User: Here is the target, a bacterial DUF2442 domain-containing protein: MFYPIAVKALPSYKLHIEYSDGVIGKLDVSHLVGKGVFAFWNDYHNFEKVYISHNRAIAWSDEIDICPDAAYMEITGKTPHEVFPTLRKELVHA

And here is the starting nanobody: QVQLQESGGGSVQAGGSLRLSCVASGSVFSLGRMDWYRQAPGKQRELVAGITRSGLTSYGDFVKGRFTISRDNAKNTVYLQMDSLKPEDTAVYYCAAPTLSSGSRPGFYWGHGTQVTVSS

Where do they meet?

Model: The binder's three CDR loops and some framework residues cover the target helix bearing Ala70, Met73 and Glu74, the loops on either side, and a patch around His31 and Phe38. Numbering is sequential along each chain, not an antibody scheme. Every structure and binding verdict here is computed, not measured.

User: What does Ser54His/Thr99Ala do to the binder?

Model: It is predicted to be deleterious. In CDR2, His54 keeps serine's backbone hydrogen bond to target Glu74 and adds another bond and packing. However, CDR3's Ala99 no longer grazes target Ala70, and binder Leu31 leaves target Leu27, Ala70 and Ala71. That lost hydrophobic packing may outweigh the gain.

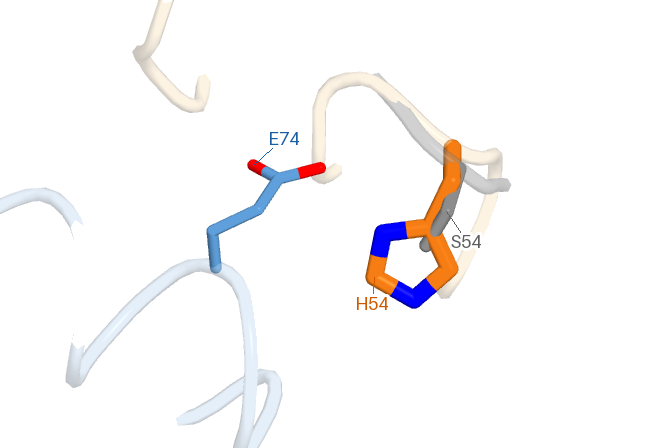
Ser54His beside target Glu74, with the old side chain gray, the new one orange and target residues blue. The close-ups each come from a single predicted structure, whose polar contacts are dashed; the description keeps to bonds found in a majority of the models.

User: What about Pro98Val in CDR3?

Model: The modelled interface improves greatly, and this becomes the parent sequence. Valine packs against target Met73, as proline does. Meanwhile CDR1 rearranges: Phe29 gains target Leu32 and Phe38, and Arg33 gains Met73, while Ser30 and Leu31 lose contacts. Removing proline's backbone constraint may let the loops settle better.

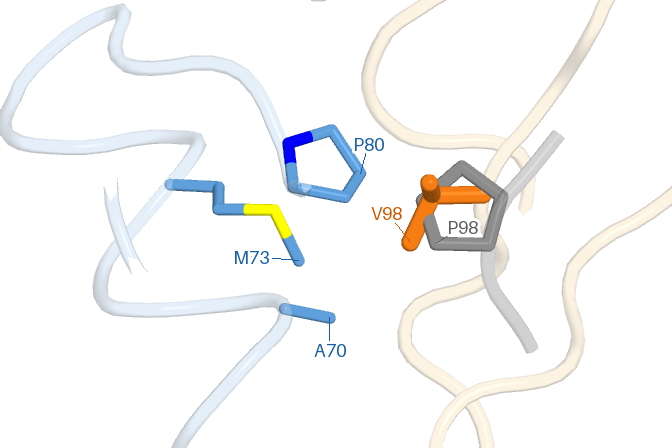
Pro98Val with target Ala70, Met73 and Pro80.

User: And Thr52His in CDR2?

Model: This mutant is expected to be a much weaker binder. Histidine adds a hydrogen bond to threonine's packing on target Glu74, but binder Arg33 and Arg53 lose their bonds to target Lys78 and His31, respectively. The larger ring probably displaces its neighbors.

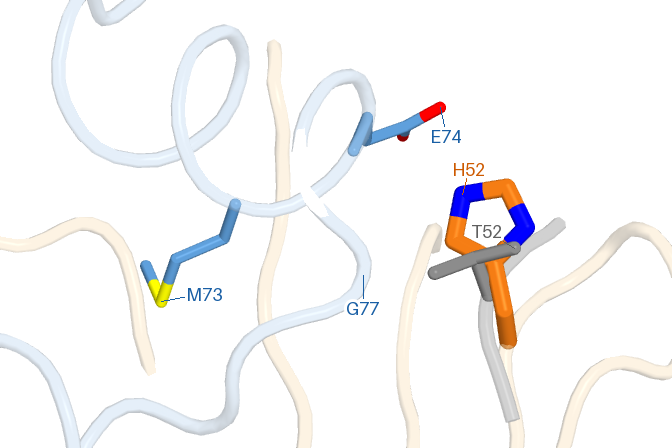
Thr52His with target Met73, Glu74 and Gly77.

User: How does Val98Phe/Ser102Gly compare?

Model: It is predicted to be neutral, so the parent sequence stays. Phe98 trades target Met73 for Pro80 and Leu91, while Gly102 gives up serine's hydrogen bond to target Asp65. The new packing may offset the losses.

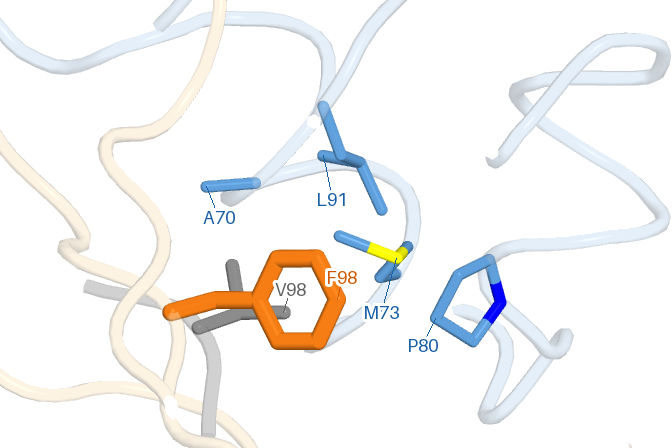
Val98Phe with target Ala70, Met73, Pro80 and Leu91.

User: What happens with Ser54Arg/Leu56Asp?

Model: The pair is predicted to weaken binding. Arg54 bonds to the backbone of target Ile75, but Asp56 loses leucine's packing on target Gly77. It also puts a negative charge near target Glu74, which could be unfavorable.

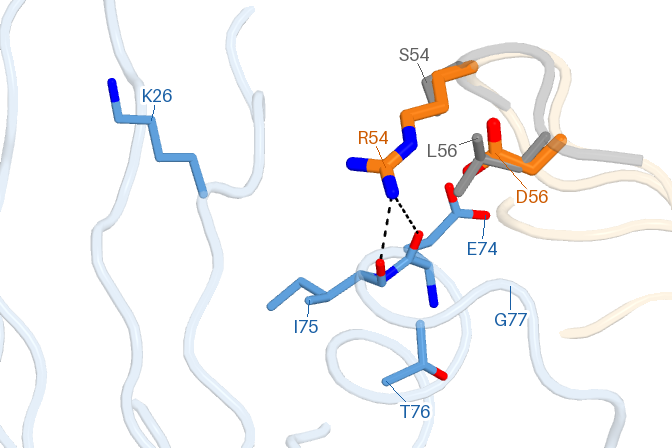
Ser54Arg/Leu56Asp with target Glu74, Ile75, Thr76 and Gly77.

User: And Phe29Tyr/Gly32Ser in CDR1?

Model: Together they are predicted to strengthen binding, and both enter the parent sequence. Tyr29 keeps phenylalanine's contacts with target Leu32, Lys35 and Phe38. Ser32 offers a hydroxyl that glycine lacks and hydrogen-bonds to target Glu74, while binder Pro106 gains target Met73. The new bond is a plausible cause, though neither substitution is tested alone.

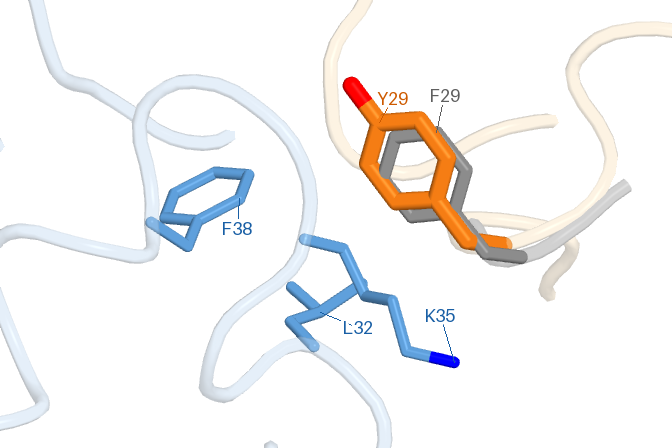
Phe29Tyr with target Leu32, Lys35 and Phe38.

User: What does Thr99Leu do?

Model: The modelled interface is about as good as before, and the substitution is not kept. Either side chain only grazes target Ala70. Binder Leu100 gains target Leu27 and Ile66, while Pro106 loses Met73.

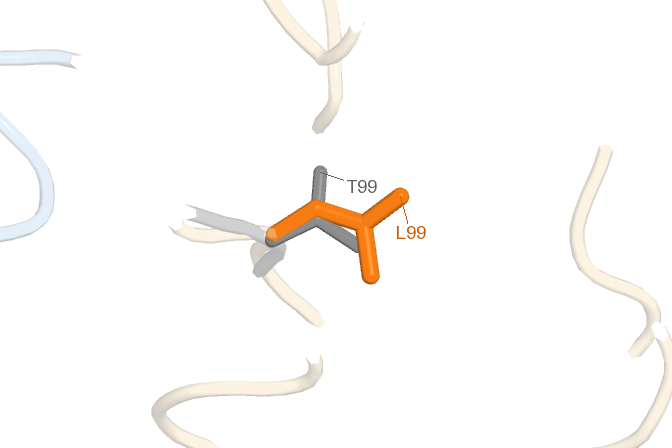
Thr99Leu, with no target residue close enough to be drawn.

User: And Arg105Gly in CDR3?

Model: It is predicted to be neutral and is set aside. Arginine only brushes target Cys67 and glycine makes no lasting contact, so there is apparently little to lose.

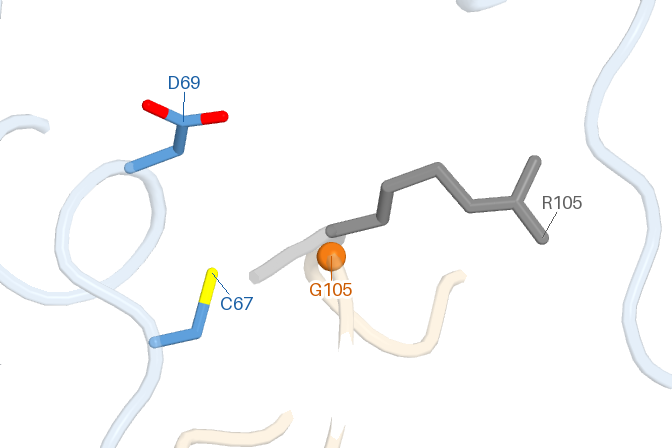
Arg105Gly with target Cys67 and Asp69.

User: What about Thr99Leu/Ser104Ala?

Model: Predicted binding is essentially unchanged, as is the parent sequence. Leu99 stays peripheral, and Ala104 drops serine's faint contacts with target Cys67, Pro68 and Asp69, which seem dispensable.

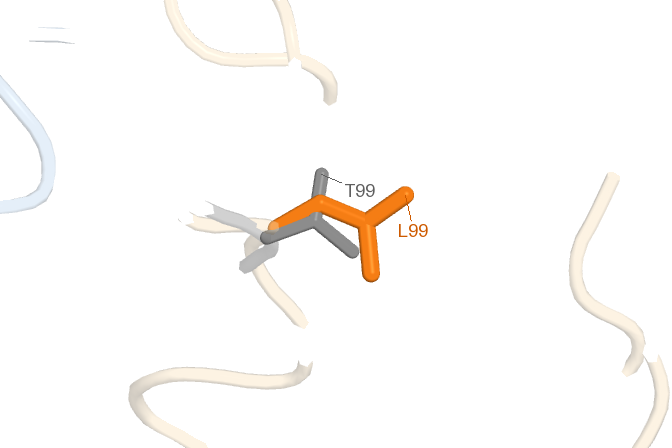
Thr99Leu, with no target residue near enough to show.

User: How does Ser30Leu fare in CDR1?

Model: This mutant is expected to bind about as well and is not adopted. Leucine skims target Leu32 and Phe38, while binder Tyr29 loses both. The backbone bond to target Cys67 passes from binder Leu100 to Ser101, so contacts mostly change hands.

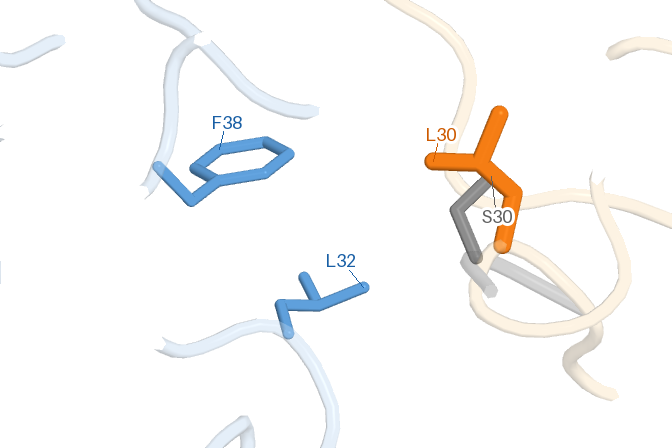
Ser30Leu with target Leu32 and Phe38.

User: And Ser102Ile/Gly103Leu in CDR3?

Model: The modelled interface deteriorates. Ile102 finds packing on target Val37 and Phe38, but Leu103 loses glycine's backbone hydrogen bond with target Cys67. Two bulky side chains may keep the loop from lying against the target backbone.

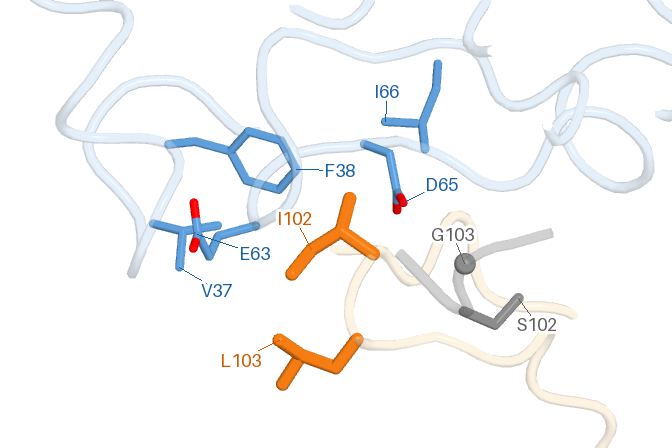
Ser102Ile/Gly103Leu, with the old binder laid onto the new pose, near target Val37, Phe38, Asp65 and Ile66.

User: What does Arg33Asn do?

Model: It is predicted to be strongly deleterious. Arginine lies along target Met73, Thr79 and Pro80 and bonds to the backbone of Gly77 and Lys78. Asparagine is probably too short to do both, but the mutant has no reliably modelled position on the target, so its contacts are unknown.

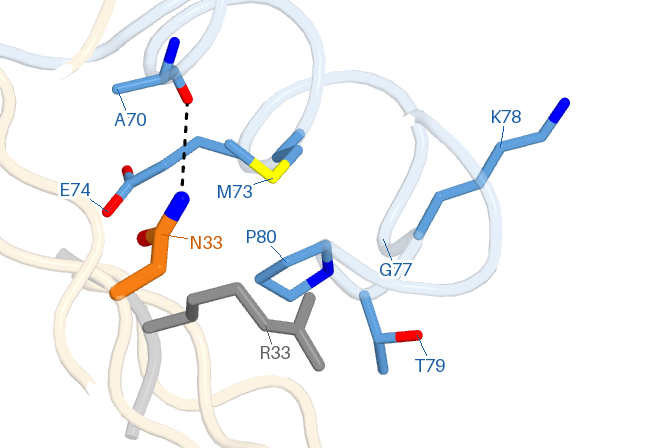
Arg33Asn with target Met73, Gly77, Lys78, Thr79 and Pro80.

User: What about Leu56Ala/Val98Leu/Ser104Leu?

Model: A weaker binder is expected. Ala56 no longer reaches target Gly77, Leu98 exchanges target Ala70 for Pro80 while keeping Met73, and Leu104 picks up target Asn55 and Ala57. Binder Ser32 also loses its bond to target Glu74. No single substitution can be blamed.

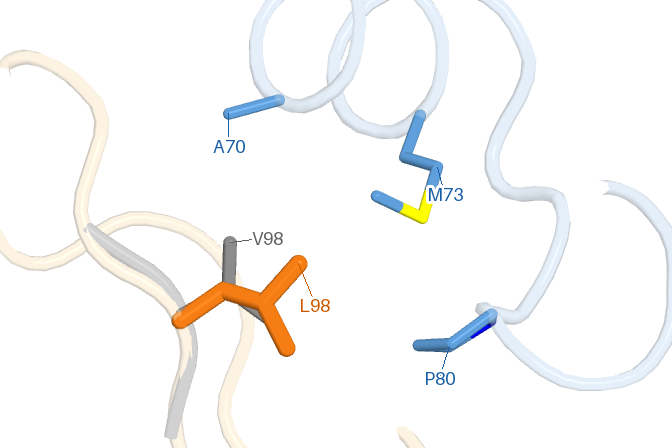
Val98Leu with target Ala70, Met73 and Pro80.

User: And Leu100Phe in CDR3?

Model: It is predicted to weaken binding. Leucine packs on target Ala70 and Ala71 while its backbone bonds to Cys67. Phenylalanine touches target Leu27, Ala70 and Glu74 but loses that bond, suggesting that the ring pushes the loop out of place.

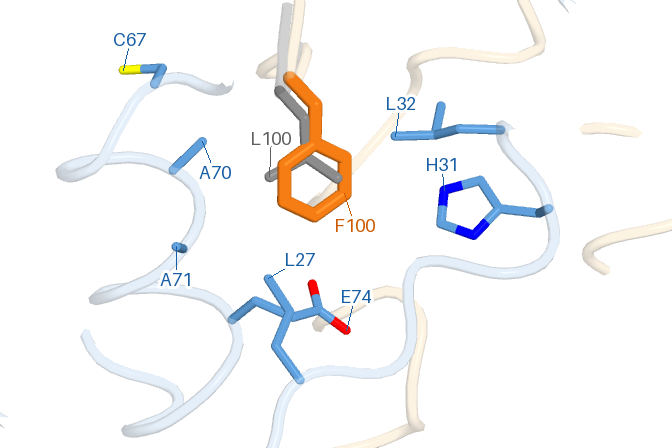
Leu100Phe with target Leu27, Cys67, Ala70, Ala71 and Glu74.

User: How does Arg53Lys/Val98Gly compare?

Model: The modelled interface deteriorates sharply. In CDR2, Lys53 still rests on target His31 but lacks arginine's hydrogen bond to it. Gly98 has no side chain to cover target Ala70 and Met73, and binder Ser32 and Arg33 each lose a bond. Either substitution could be responsible.

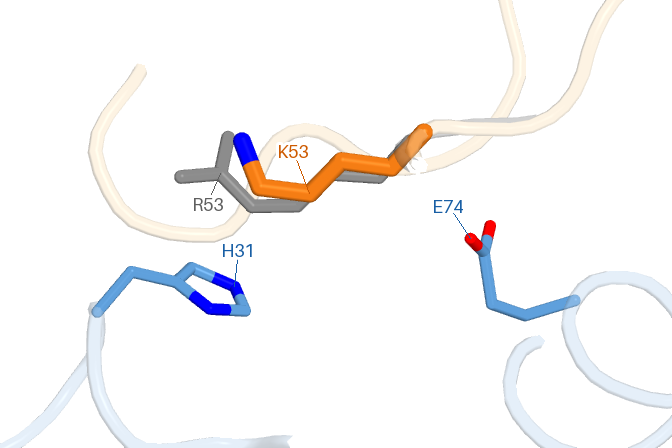
Arg53Lys with target His31 and Glu74.

User: What happens with Ser30Leu/Thr99Leu/Arg105Gly?

Model: The combination is predicted to be beneficial and becomes the parent sequence, although each substitution alone is neutral. None of the three makes a firm contact. Elsewhere, binder Tyr37 gains target Leu91, Leu100 gains Ile66, and Ser101 bonds to the Asp65 backbone, while Tyr29 and Arg33 lose some packing. The benefit seems indirect, perhaps through loop shape.

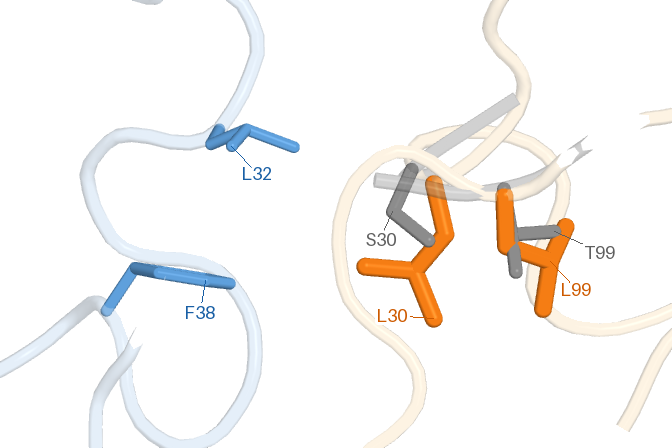
Ser30Leu and Thr99Leu with target Leu32 and Phe38.

User: And Tyr29Leu/Arg33Tyr?

Model: This mutant is expected to be a far weaker binder. Leu29 adds packing on target Leu32 and Phe38. Tyr33 keeps target Met73 and Pro80 but loses the bond to the Lys78 backbone, and binder Ser101 loses its bond to target Asp65. Together with Arg33Asn, this suggests that arginine's hydrogen bonding matters, though position 29 may contribute.

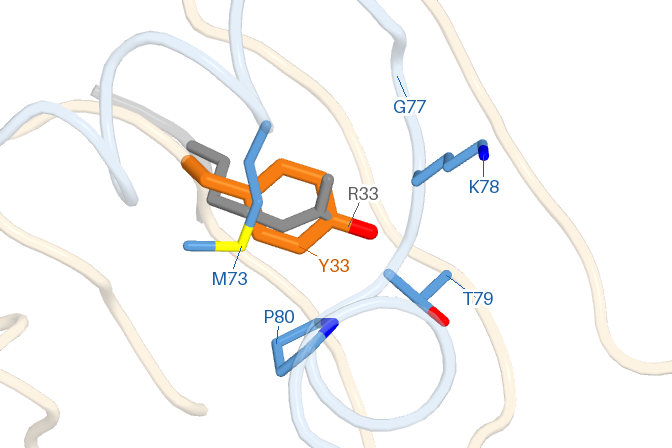
Arg33Tyr with target Met73, Lys78 and Pro80.

User: What about Leu30Asn/Leu31Ile/Ser58Asp?

Model: These are predicted to be highly deleterious. All three positions, two in CDR1 and one in CDR2, touch the target faintly at most, so their own contacts explain little. Indirectly, binder Arg33 loses its bond to target Lys78, Tyr37 loses His81, and Thr52 loses Glu74.

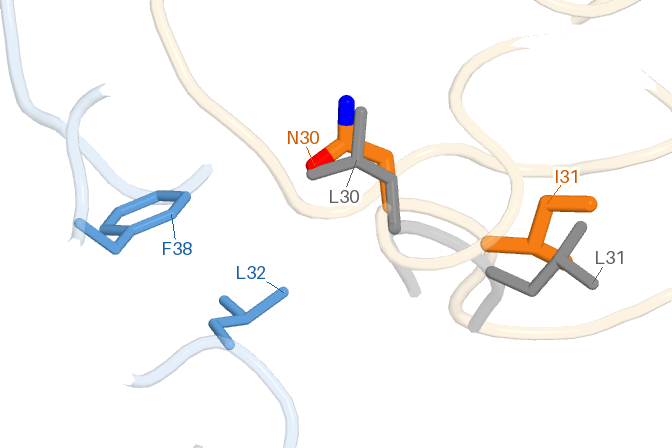
Leu30Asn/Leu31Ile with target Leu32 and Phe38.

User: Which design comes out best overall?

Model: The one carrying Phe29Tyr/Ser30Leu/Gly32Ser/Pro98Val/Thr99Leu/Arg105Gly, which has a confidently modelled interface and is expected to bind far more strongly than the start: QVQLQESGGGSVQAGGSLRLSCVASGSVYLLSRMDWYRQAPGKQRELVAGITRSGLTSYGDFVKGRFTISRDNAKNTVYLQMDSLKPEDTAVYYCAAVLLSSGSGPGFYWGHGTQVTVSS

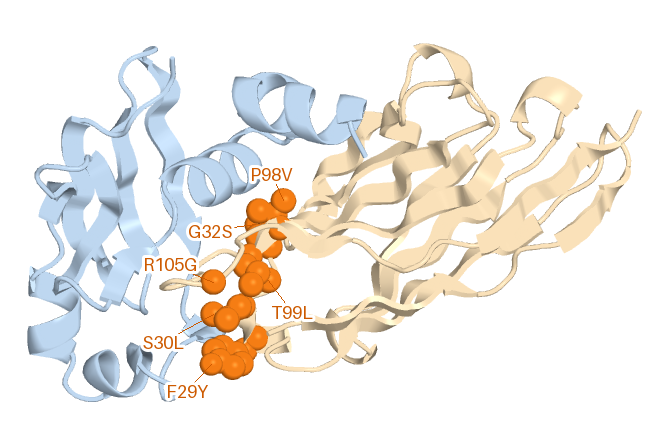
The final complex, with the target pale blue, the binder pale orange and side chains that differ from the start as orange spheres.

User: So what does this target want from a binder?

Model: The predictions favor arginine at binder position 33, long enough to pack on target Met73 and Pro80 while bonding to the Lys78 backbone. Around target Glu74 they favor small polar residues: Ser32, Thr52 and Ser54. The best design also keeps Tyr29 on target Lys35, Arg53 on His31 and Leu56 on Gly77.

In CDR3 they favor a hydrophobic residue at 98, with valine far ahead of proline, and leucine at 100, with the loop's backbone bonded to target Cys67. Binder positions 30, 99 and 105 appear to help only in combination.

They disfavor replacing Arg33, putting rings at 52 or 100, and adding bulk at 102 and 103 together. An extra local contact often fails to help when established hydrogen bonds are lost nearby.